How does an antibody grip a surface where greasy side chains lie among charged ones? It has to cover the hydrocarbon without leaving a buried charge unpartnered. That is the problem posed by this target, a type II toxin-antitoxin system RelE/ParE family toxin from Flavobacteriaceae.

Target: MVEVVWRKLALKQLNEAYTFIKKDSLPAAEKVRDEIFDKAEALKLNPEIYPIDKYRKDNDGSVRAFEVYHYRIAYQITKSQIRILIVRHSKREPFKY

Starting antibody Fv: VH: QVQLQQSGPELVRPGASVKMSCKASGYDAEDDFLHWVKQRPGQALEWIGMIIPEVVMVTLNQKFRGKATLNVDKSSNTAYMQLSSLTSEDSAVYYCARYNGGKDYWGQGTTLTVSS VL: DIQMTQSPASLSASVGETVTITCRASENIYGSLTWYQQKQGKSPQLLVYNAATLKEGVPSRFSGSGSGTQFSLKINSLQPEDFGGYFCQHSRLLPATFGGGTKLEVK

Co-folded model of the target and the binder:
Amino acid sequence: MVEVVWRKLALKQLNEAYTFIKKDSLPAAEKVRDEIFDKAEALKLNPEIYPIDKYRKDNDGSVRAFEVYHYRIAYQITKSQIRILIVRHSKREPFKY
Amino acid sequence: QVQLQQSGPELVRPGASVKMSCKASGYDAEDDFLHWVKQRPGQALEWIGMIIPEVVMVTLNQKFRGKATLNVDKSSNTAYMQLSSLTSEDSAVYYCARYNGGKDYWGQGTTLTVSS
Amino acid sequence: DIQMTQSPASLSASVGETVTITCRASENIYGSLTWYQQKQGKSPQLLVYNAATLKEGVPSRFSGSGSGTQFSLKINSLQPEDFGGYFCQHSRLLPATFGGGTKLEVK
């Protein structure tokens, strides 16, 4: 199995999402964060379970994304790693990256 | 190489609080998660929680909510765990650890003794 | 939470024997299982990760196997330095719970 690694930007964005939700509900913030961690770890076993990310510019099929509670998590499958690239609110993703 | 140096043993009375430290050296940029683990003699190890030092994000095991508080001082690369309202059940060795696929870094442990 | 049931709790064996320690998960953890060795008074040391991958530097007499809910650590031809504690941990979900441990003692 390959290892899951987080880009520093993705960790920053995860913290921003967590902090935003926490203003309204600590239990909800924890639930969203934990589900994102759980789904990211599960990618080790089935990296291609989620669709190719349509917002990724010039995507060669290696970048895929899943959603948890209106947050989109994009990740890249490489030979040695699954790299968590971004964590963004779904309603903020009208633009390609 | 990451090395984790933990603070020395603590002897405290019931009802008090204690704060223990875990200083990292030889920092690995891909090793962003610091875990805390409790070990009592004759019992399974318990995962207390983790902190992501870069963003100071804490995930606690529900069992330790209200008991453990995790923090980090990024300038000194030192993580802290505070345990509150101590009872004899809190007497244990506490480890900090970092996991990174095929690599593990454990502190030497901090022994906490809560005695009446 | 996912419960890890480890057996046996204690085991006596002689140098040169082959032993097997098992961990069972209460639900599917796929291959997300780690084996540790811990000597008395010392920190845990990684032996096997992802169920069957030996950490670099761990002697080849150690091997991990299993997937899903049933896992084993096998130690072929025990050496004197192999006596001590062993435990598993899953990393499928949080909290990442541990097995109860196995004390391997010289007969």

Binder residues are marked HC or LC for heavy or light chain and numbered sequentially along each; unmarked residues belong to the target. All structures and outcomes here come from computation, with nothing measured in the lab.

At the start, the heavy chain rests against Trp6, Leu11, Tyr18 and Phe37, while the light chain meets Asp38, Lys44 and Leu45. Each variant is built on the reference, the best design so far.

## LC Ser32Lys

LC Ser32Lys comes out far behind in the prediction. The serine in CDR-L1 only grazes Glu41, and with lysine the complex has no reliable pose. Pairing with the glutamate might look attractive, but a long cation may be too bulky here, or too close to Lys44.

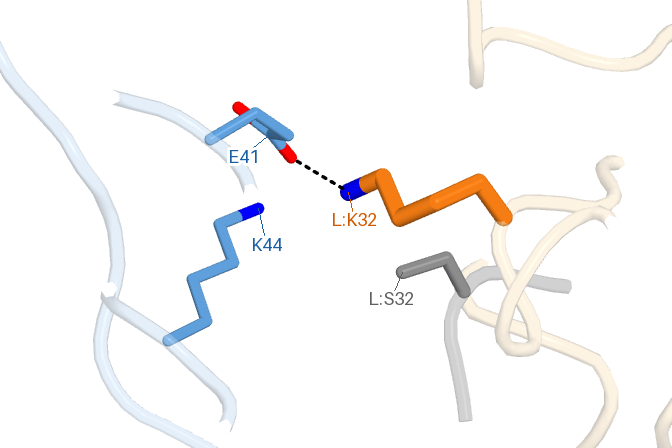
LC Ser32Lys near Glu41 and Lys44, with the old side chain gray, the new one orange and target residues blue. Each close-up shows one of several predicted models, with close polar atoms joined by dashes; a bond that most other predictions lack is treated as absent in the text.

## LC Ser32Thr

With LC Ser32Thr, predicted affinity is about the same. The faint contact moves from Glu41 to Leu45, and HC Thr59 loses its hydrogen bond to Arg33. A small, neutral hydroxyl side chain seems acceptable, but the reference stays.

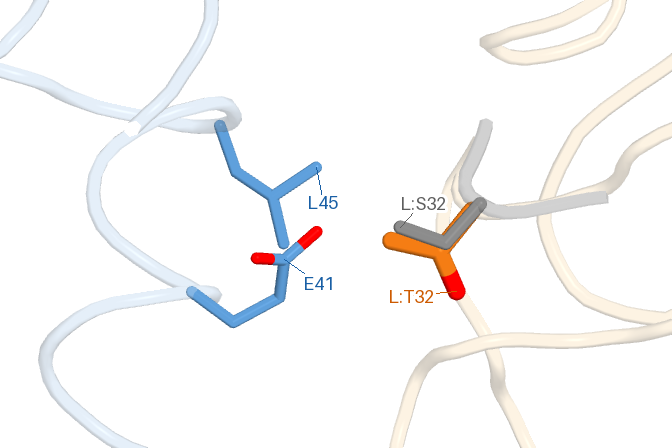
LC Ser32Thr with Glu41 and Leu45.

## HC Ala29Leu

HC Ala29Leu is predicted to bind worse. Alanine brushes Lys8, whereas leucine finds no lasting partner, although HC Glu54 now lies against that lysine. The contacts leave the loss unexplained; perhaps the larger residue disturbs CDR-H1.

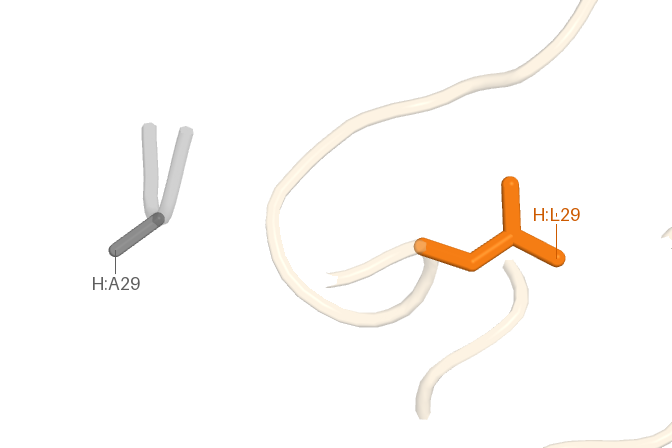
HC Ala29Leu, with the old binder laid onto the new pose and no target residue close enough to draw.

## HC Tyr27Gln

The prediction hardly moves for HC Tyr27Gln. The tyrosine's marginal contact with Lys8 disappears, suggesting that this CDR-H1 ring contributes little to the interface.

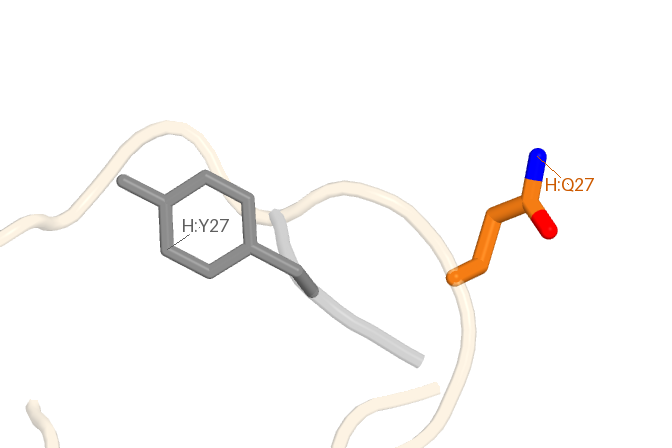
HC Tyr27Gln, with the old binder overlaid on the new pose and no target residue in range.

## LC Gly31Asp

Predicted affinity is much lower for LC Gly31Asp. Glycine sits lightly against Met1 and Leu45, and the aspartate variant yields no dependable pose. A carboxylate is a poor match for these nonpolar neighbors, and CDR-L1 may also need glycine's small size or backbone freedom.

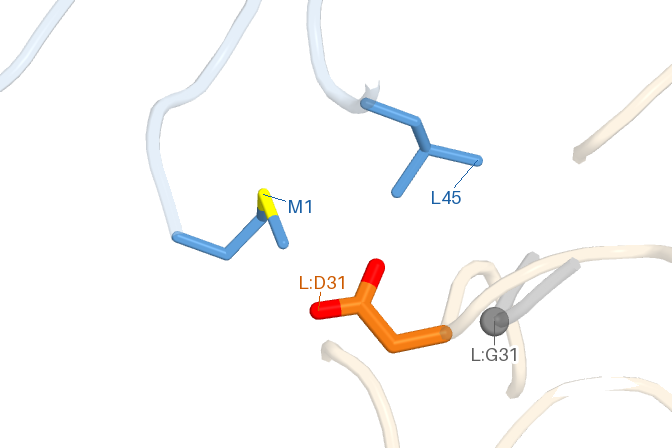
LC Gly31Asp beside Met1 and Leu45.

## HC Tyr27Ile

HC Tyr27Ile draws level with the reference in the prediction. Like glutamine, isoleucine gives up the glancing contact with Lys8. Aromatic, polar and branched residues fare alike, as expected at the fringe of an interface.

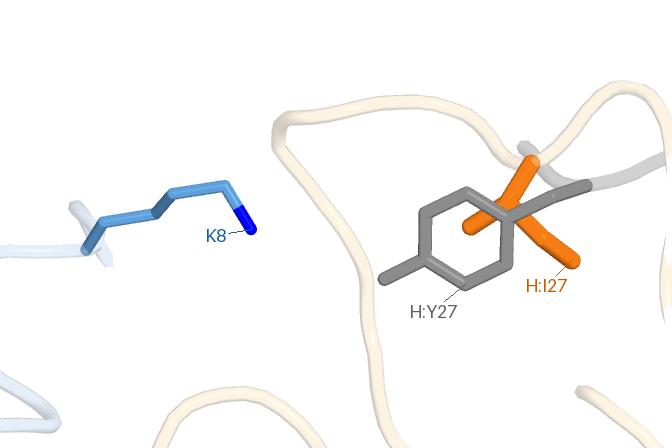
HC Tyr27Ile with Lys8.

## HC Val56Gly

HC Val56Gly is predicted to bind far better and becomes the reference. Neither residue holds a steady contact with the target, but the neighboring HC Met57 now reaches Phe37. Glycine allows backbone angles that branched valine resists, so it plausibly lets CDR-H2 seat the methionine more fully.

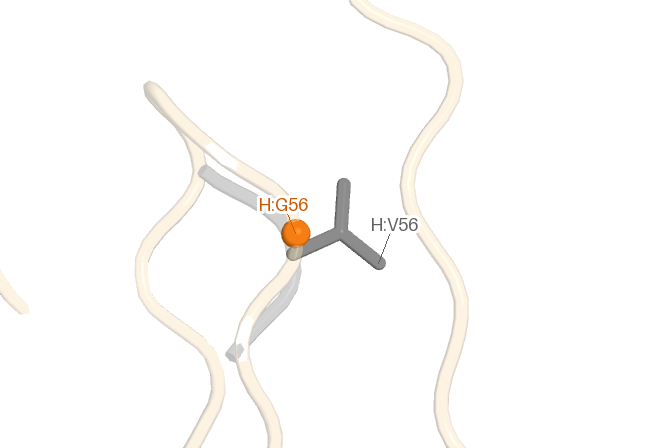
HC Val56Gly, with no target residue near enough to show.

## LC Leu93Ile

LC Leu93Ile leaves predicted affinity essentially unchanged. Leucine in CDR-L3 lies against Asp38, while its isomer only skims it. Neither can pair with the carboxylate, which may be why the looser fit matters little.

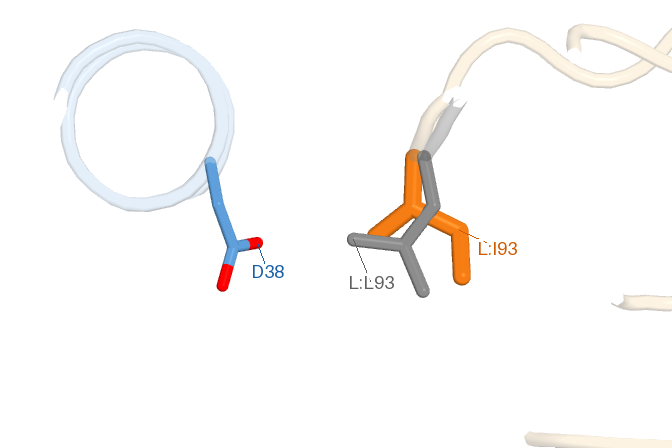
LC Leu93Ile beside Asp38.

## HC Gly101Asn

For HC Gly101Asn, the prediction is a tie. Asparagine turns a faint CDR-H3 contact with Glu3 into closer packing, but forms no hydrogen bond to it. Extra contact alone apparently earns little here, and glycine stays.

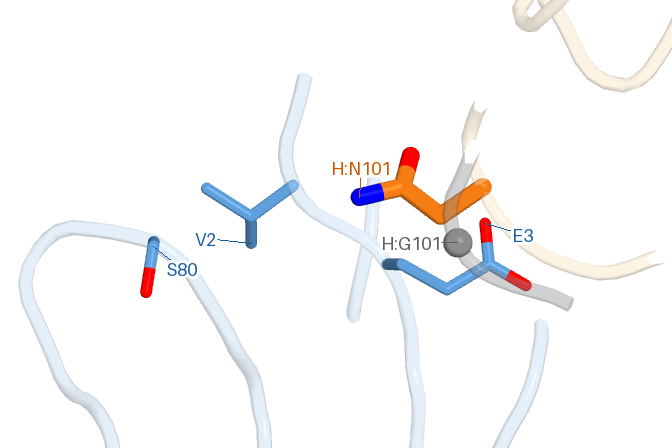
HC Gly101Asn with Val2, Glu3 and Ser80.

## HC Asn100Arg

HC Asn100Arg is predicted to bind about as well as the reference. Asparagine grazes Val5; arginine approaches Glu3 without forming a salt bridge. Elsewhere, the reference's hydrogen bond from LC Ser32 to Glu41 is lost. The mutation is not kept.

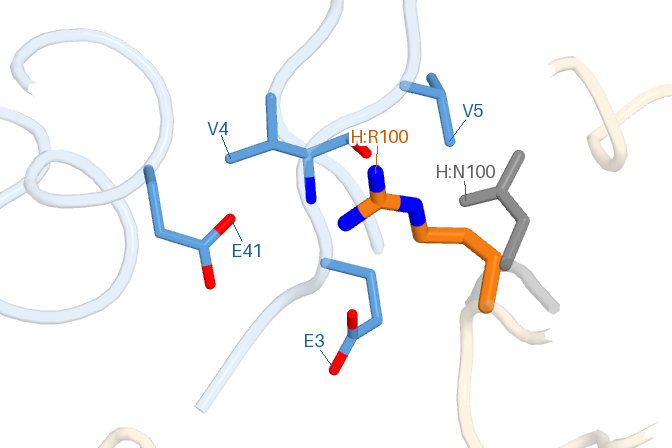
HC Asn100Arg with Glu3, Val4, Val5 and Glu41.

## HC Asp32Asn/Asn100Arg and LC Leu93Ile

The combination of HC Asp32Asn/Asn100Arg and LC Leu93Ile comes out ahead in the prediction, and all three mutations carry forward. Where HC Asp32 only brushed Val5, Trp6 and Leu11, asparagine hydrogen-bonds to Lys8 and the Trp6 backbone and rests on Leu11. Its amide can donate hydrogen bonds, unlike a carboxylate, and is easier to bury.

HC Arg100 now forms a salt bridge with Glu3, while LC Ile93 loosens the contact with Asp38. The hydrogen bonds from HC Thr59 to Arg33 and LC Ser32 to Glu41 drop out. The arginine and isoleucine were each neutral alone, but the asparagine is never tested by itself, so the gain belongs to the set.

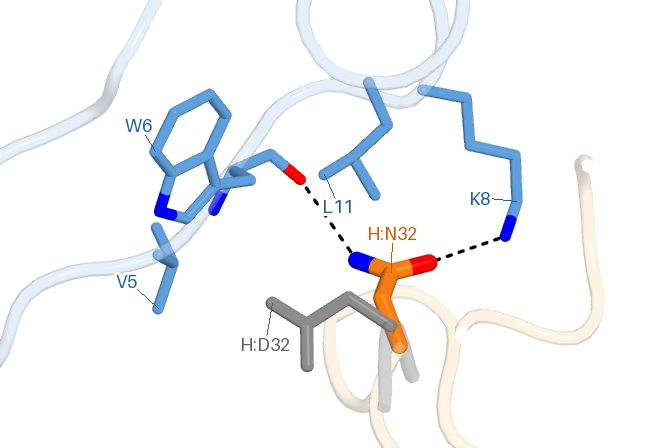
HC Asp32Asn with Val5, Trp6, Lys8 and Leu11.

## LC Tyr30Asn

LC Tyr30Asn makes no real difference to predicted affinity. The smaller residue gives up most of the ring's packing against Leu45, but HC Thr59 and LC Ser32 recover their hydrogen bonds to Arg33 and Glu41. These effects may cancel, and tyrosine stays.

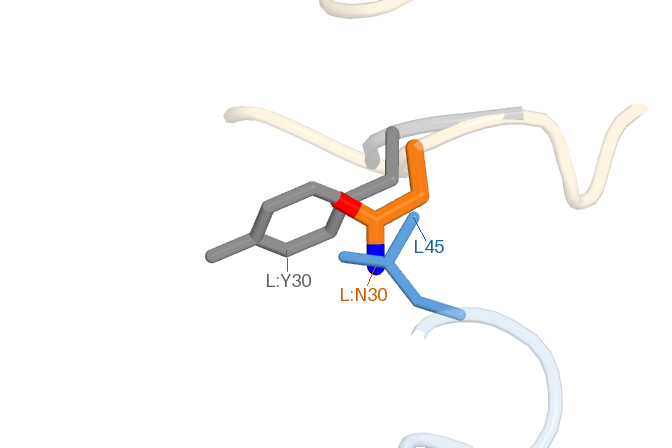
LC Tyr30Asn next to Leu45.

## LC Leu94Ala

Predicted affinity is higher with LC Leu94Ala, the new reference. Alanine abandons leucine's slight contact with Phe37, and the gains appear elsewhere. Hydrogen bonds form from HC Thr59 to Arg33, the HC Gly101 backbone to Glu3, and LC Tyr30 to Asp38. HC Glu30 also escapes the like charge of Glu3. Trimming CDR-L3 may let the whole Fv settle more comfortably.

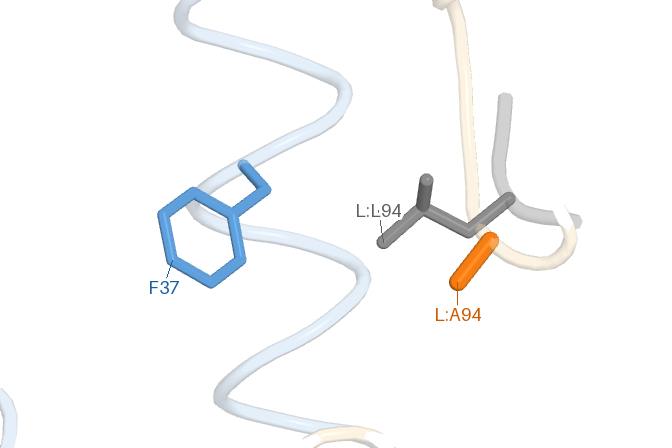
LC Leu94Ala near Phe37.

## HC Arg100Gly and LC Asn28Tyr/Tyr30Arg

Together, HC Arg100Gly and LC Asn28Tyr/Tyr30Arg finish level in the prediction and are not adopted. The salt bridge to Glu3 goes, as do the hydrogen bonds from HC Gly101 to Glu3 and LC Ser32 to Lys44.

LC Arg30 replaces tyrosine's hydrogen bond to Asp38 with a salt bridge, keeping the packing on Ala42 and Leu45 but not Glu41. LC Tyr28 newly grazes Leu45, and LC Arg92 packs closer to Asp38. Gains at one acidic patch may offset losses at the other.

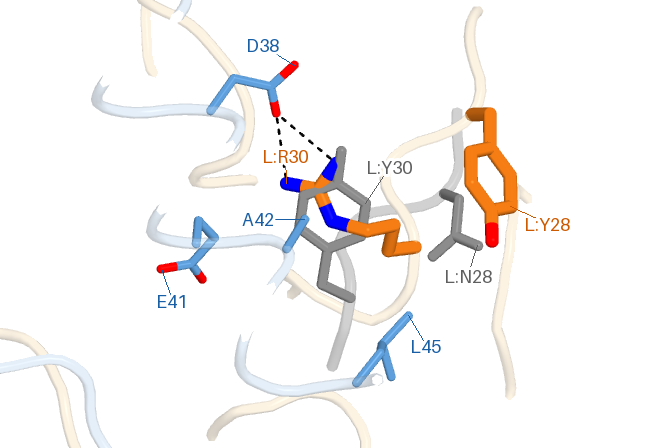
LC Asn28Tyr/Tyr30Arg with Asp38, Glu41, Ala42 and Leu45.

## HC Phe33Pro/Met57Ile and LC Arg92Leu

HC Phe33Pro/Met57Ile with LC Arg92Leu is predicted to bind far worse, and no trustworthy pose emerges. In the reference, HC Phe33 lies on Phe37, HC Met57 spans Leu14, Asn15, Tyr18, Arg33 and Phe37, and LC Arg92 forms a salt bridge with Asp38. Proline constrains the backbone, isoleucine lacks methionine's reach, and leucine has no charge. Any of these could contribute, and their effects cannot be separated.

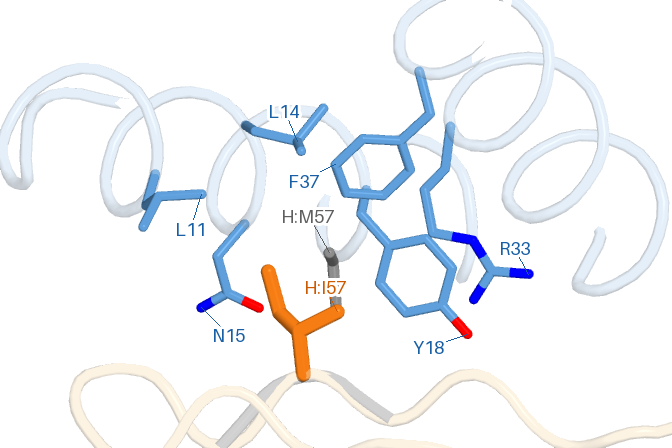
HC Met57Ile with Leu11, Leu14, Asn15, Tyr18, Arg33 and Phe37, the variant laid onto the earlier design's pose.

## LC Ile93Leu

Reverting with LC Ile93Leu has no appreciable effect on predicted affinity. Both isomers pack against Asp38 in this setting, so they again look interchangeable. Isoleucine remains.

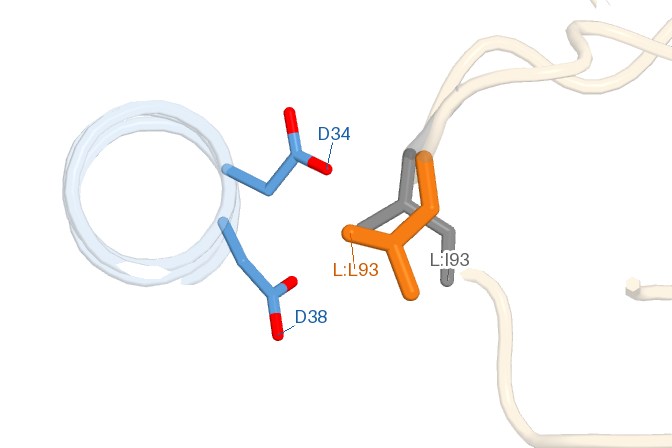
LC Ile93Leu with Asp34 and Asp38.

## What this target wants

The best design carries HC Asp32Asn/Val56Gly/Asn100Arg and LC Leu93Ile/Leu94Ala. It is predicted to bind far better than the start, with a confidently modelled interface.

Final Fv: VH: QVQLQQSGPELVRPGASVKMSCKASGYDAEDNFLHWVKQRPGQALEWIGMIIPEVGMVTLNQKFRGKATLNVDKSSNTAYMQLSSLTSEDSAVYYCARYRGGKDYWGQGTTLTVSS VL: DIQMTQSPASLSASVGETVTITCRASENIYGSLTWYQQKQGKSPQLLVYNAATLKEGVPSRFSGSGSGTQFSLKINSLQPEDFGGYFCQHSRIAPATFGGGTKLEVK

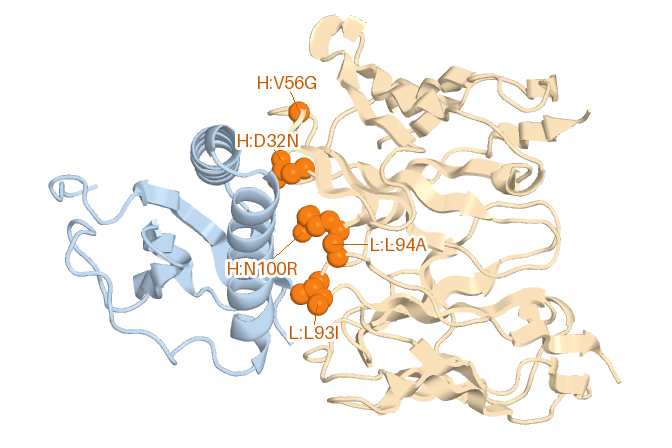
The final complex, with the target pale blue, the binder pale orange and the side chains that differ from the start as orange spheres.

The predictions favor a hydrophobic center: HC Phe33 and HC Met50 on Phe37, HC Ile52 on Leu11, and a long, flexible HC Met57 reaching across Leu14, Tyr18 and Phe37. Beside it, the neutral amide of HC Asn32 bonds to the Trp6 backbone.

Complementary charges surround this center in the model. HC Arg100 meets Glu3, LC Arg92 meets Asp38, HC Glu54 meets Lys8 and Lys12, HC Glu30 meets Arg83, and HC Arg65 meets the target's Glu30. Most of these pairings are not tested individually.

The predictions also favor small residues at HC 56 and LC 94, where less side chain accompanies better contacts elsewhere. HC 27 is tolerant, and LC 93 accepts leucine or isoleucine. The choices they disfavor are aspartate at LC 31, lysine at LC 32, leucine at HC 29, and giving up the ring at HC 33, the methionine at HC 57 and the charge at LC 92 together.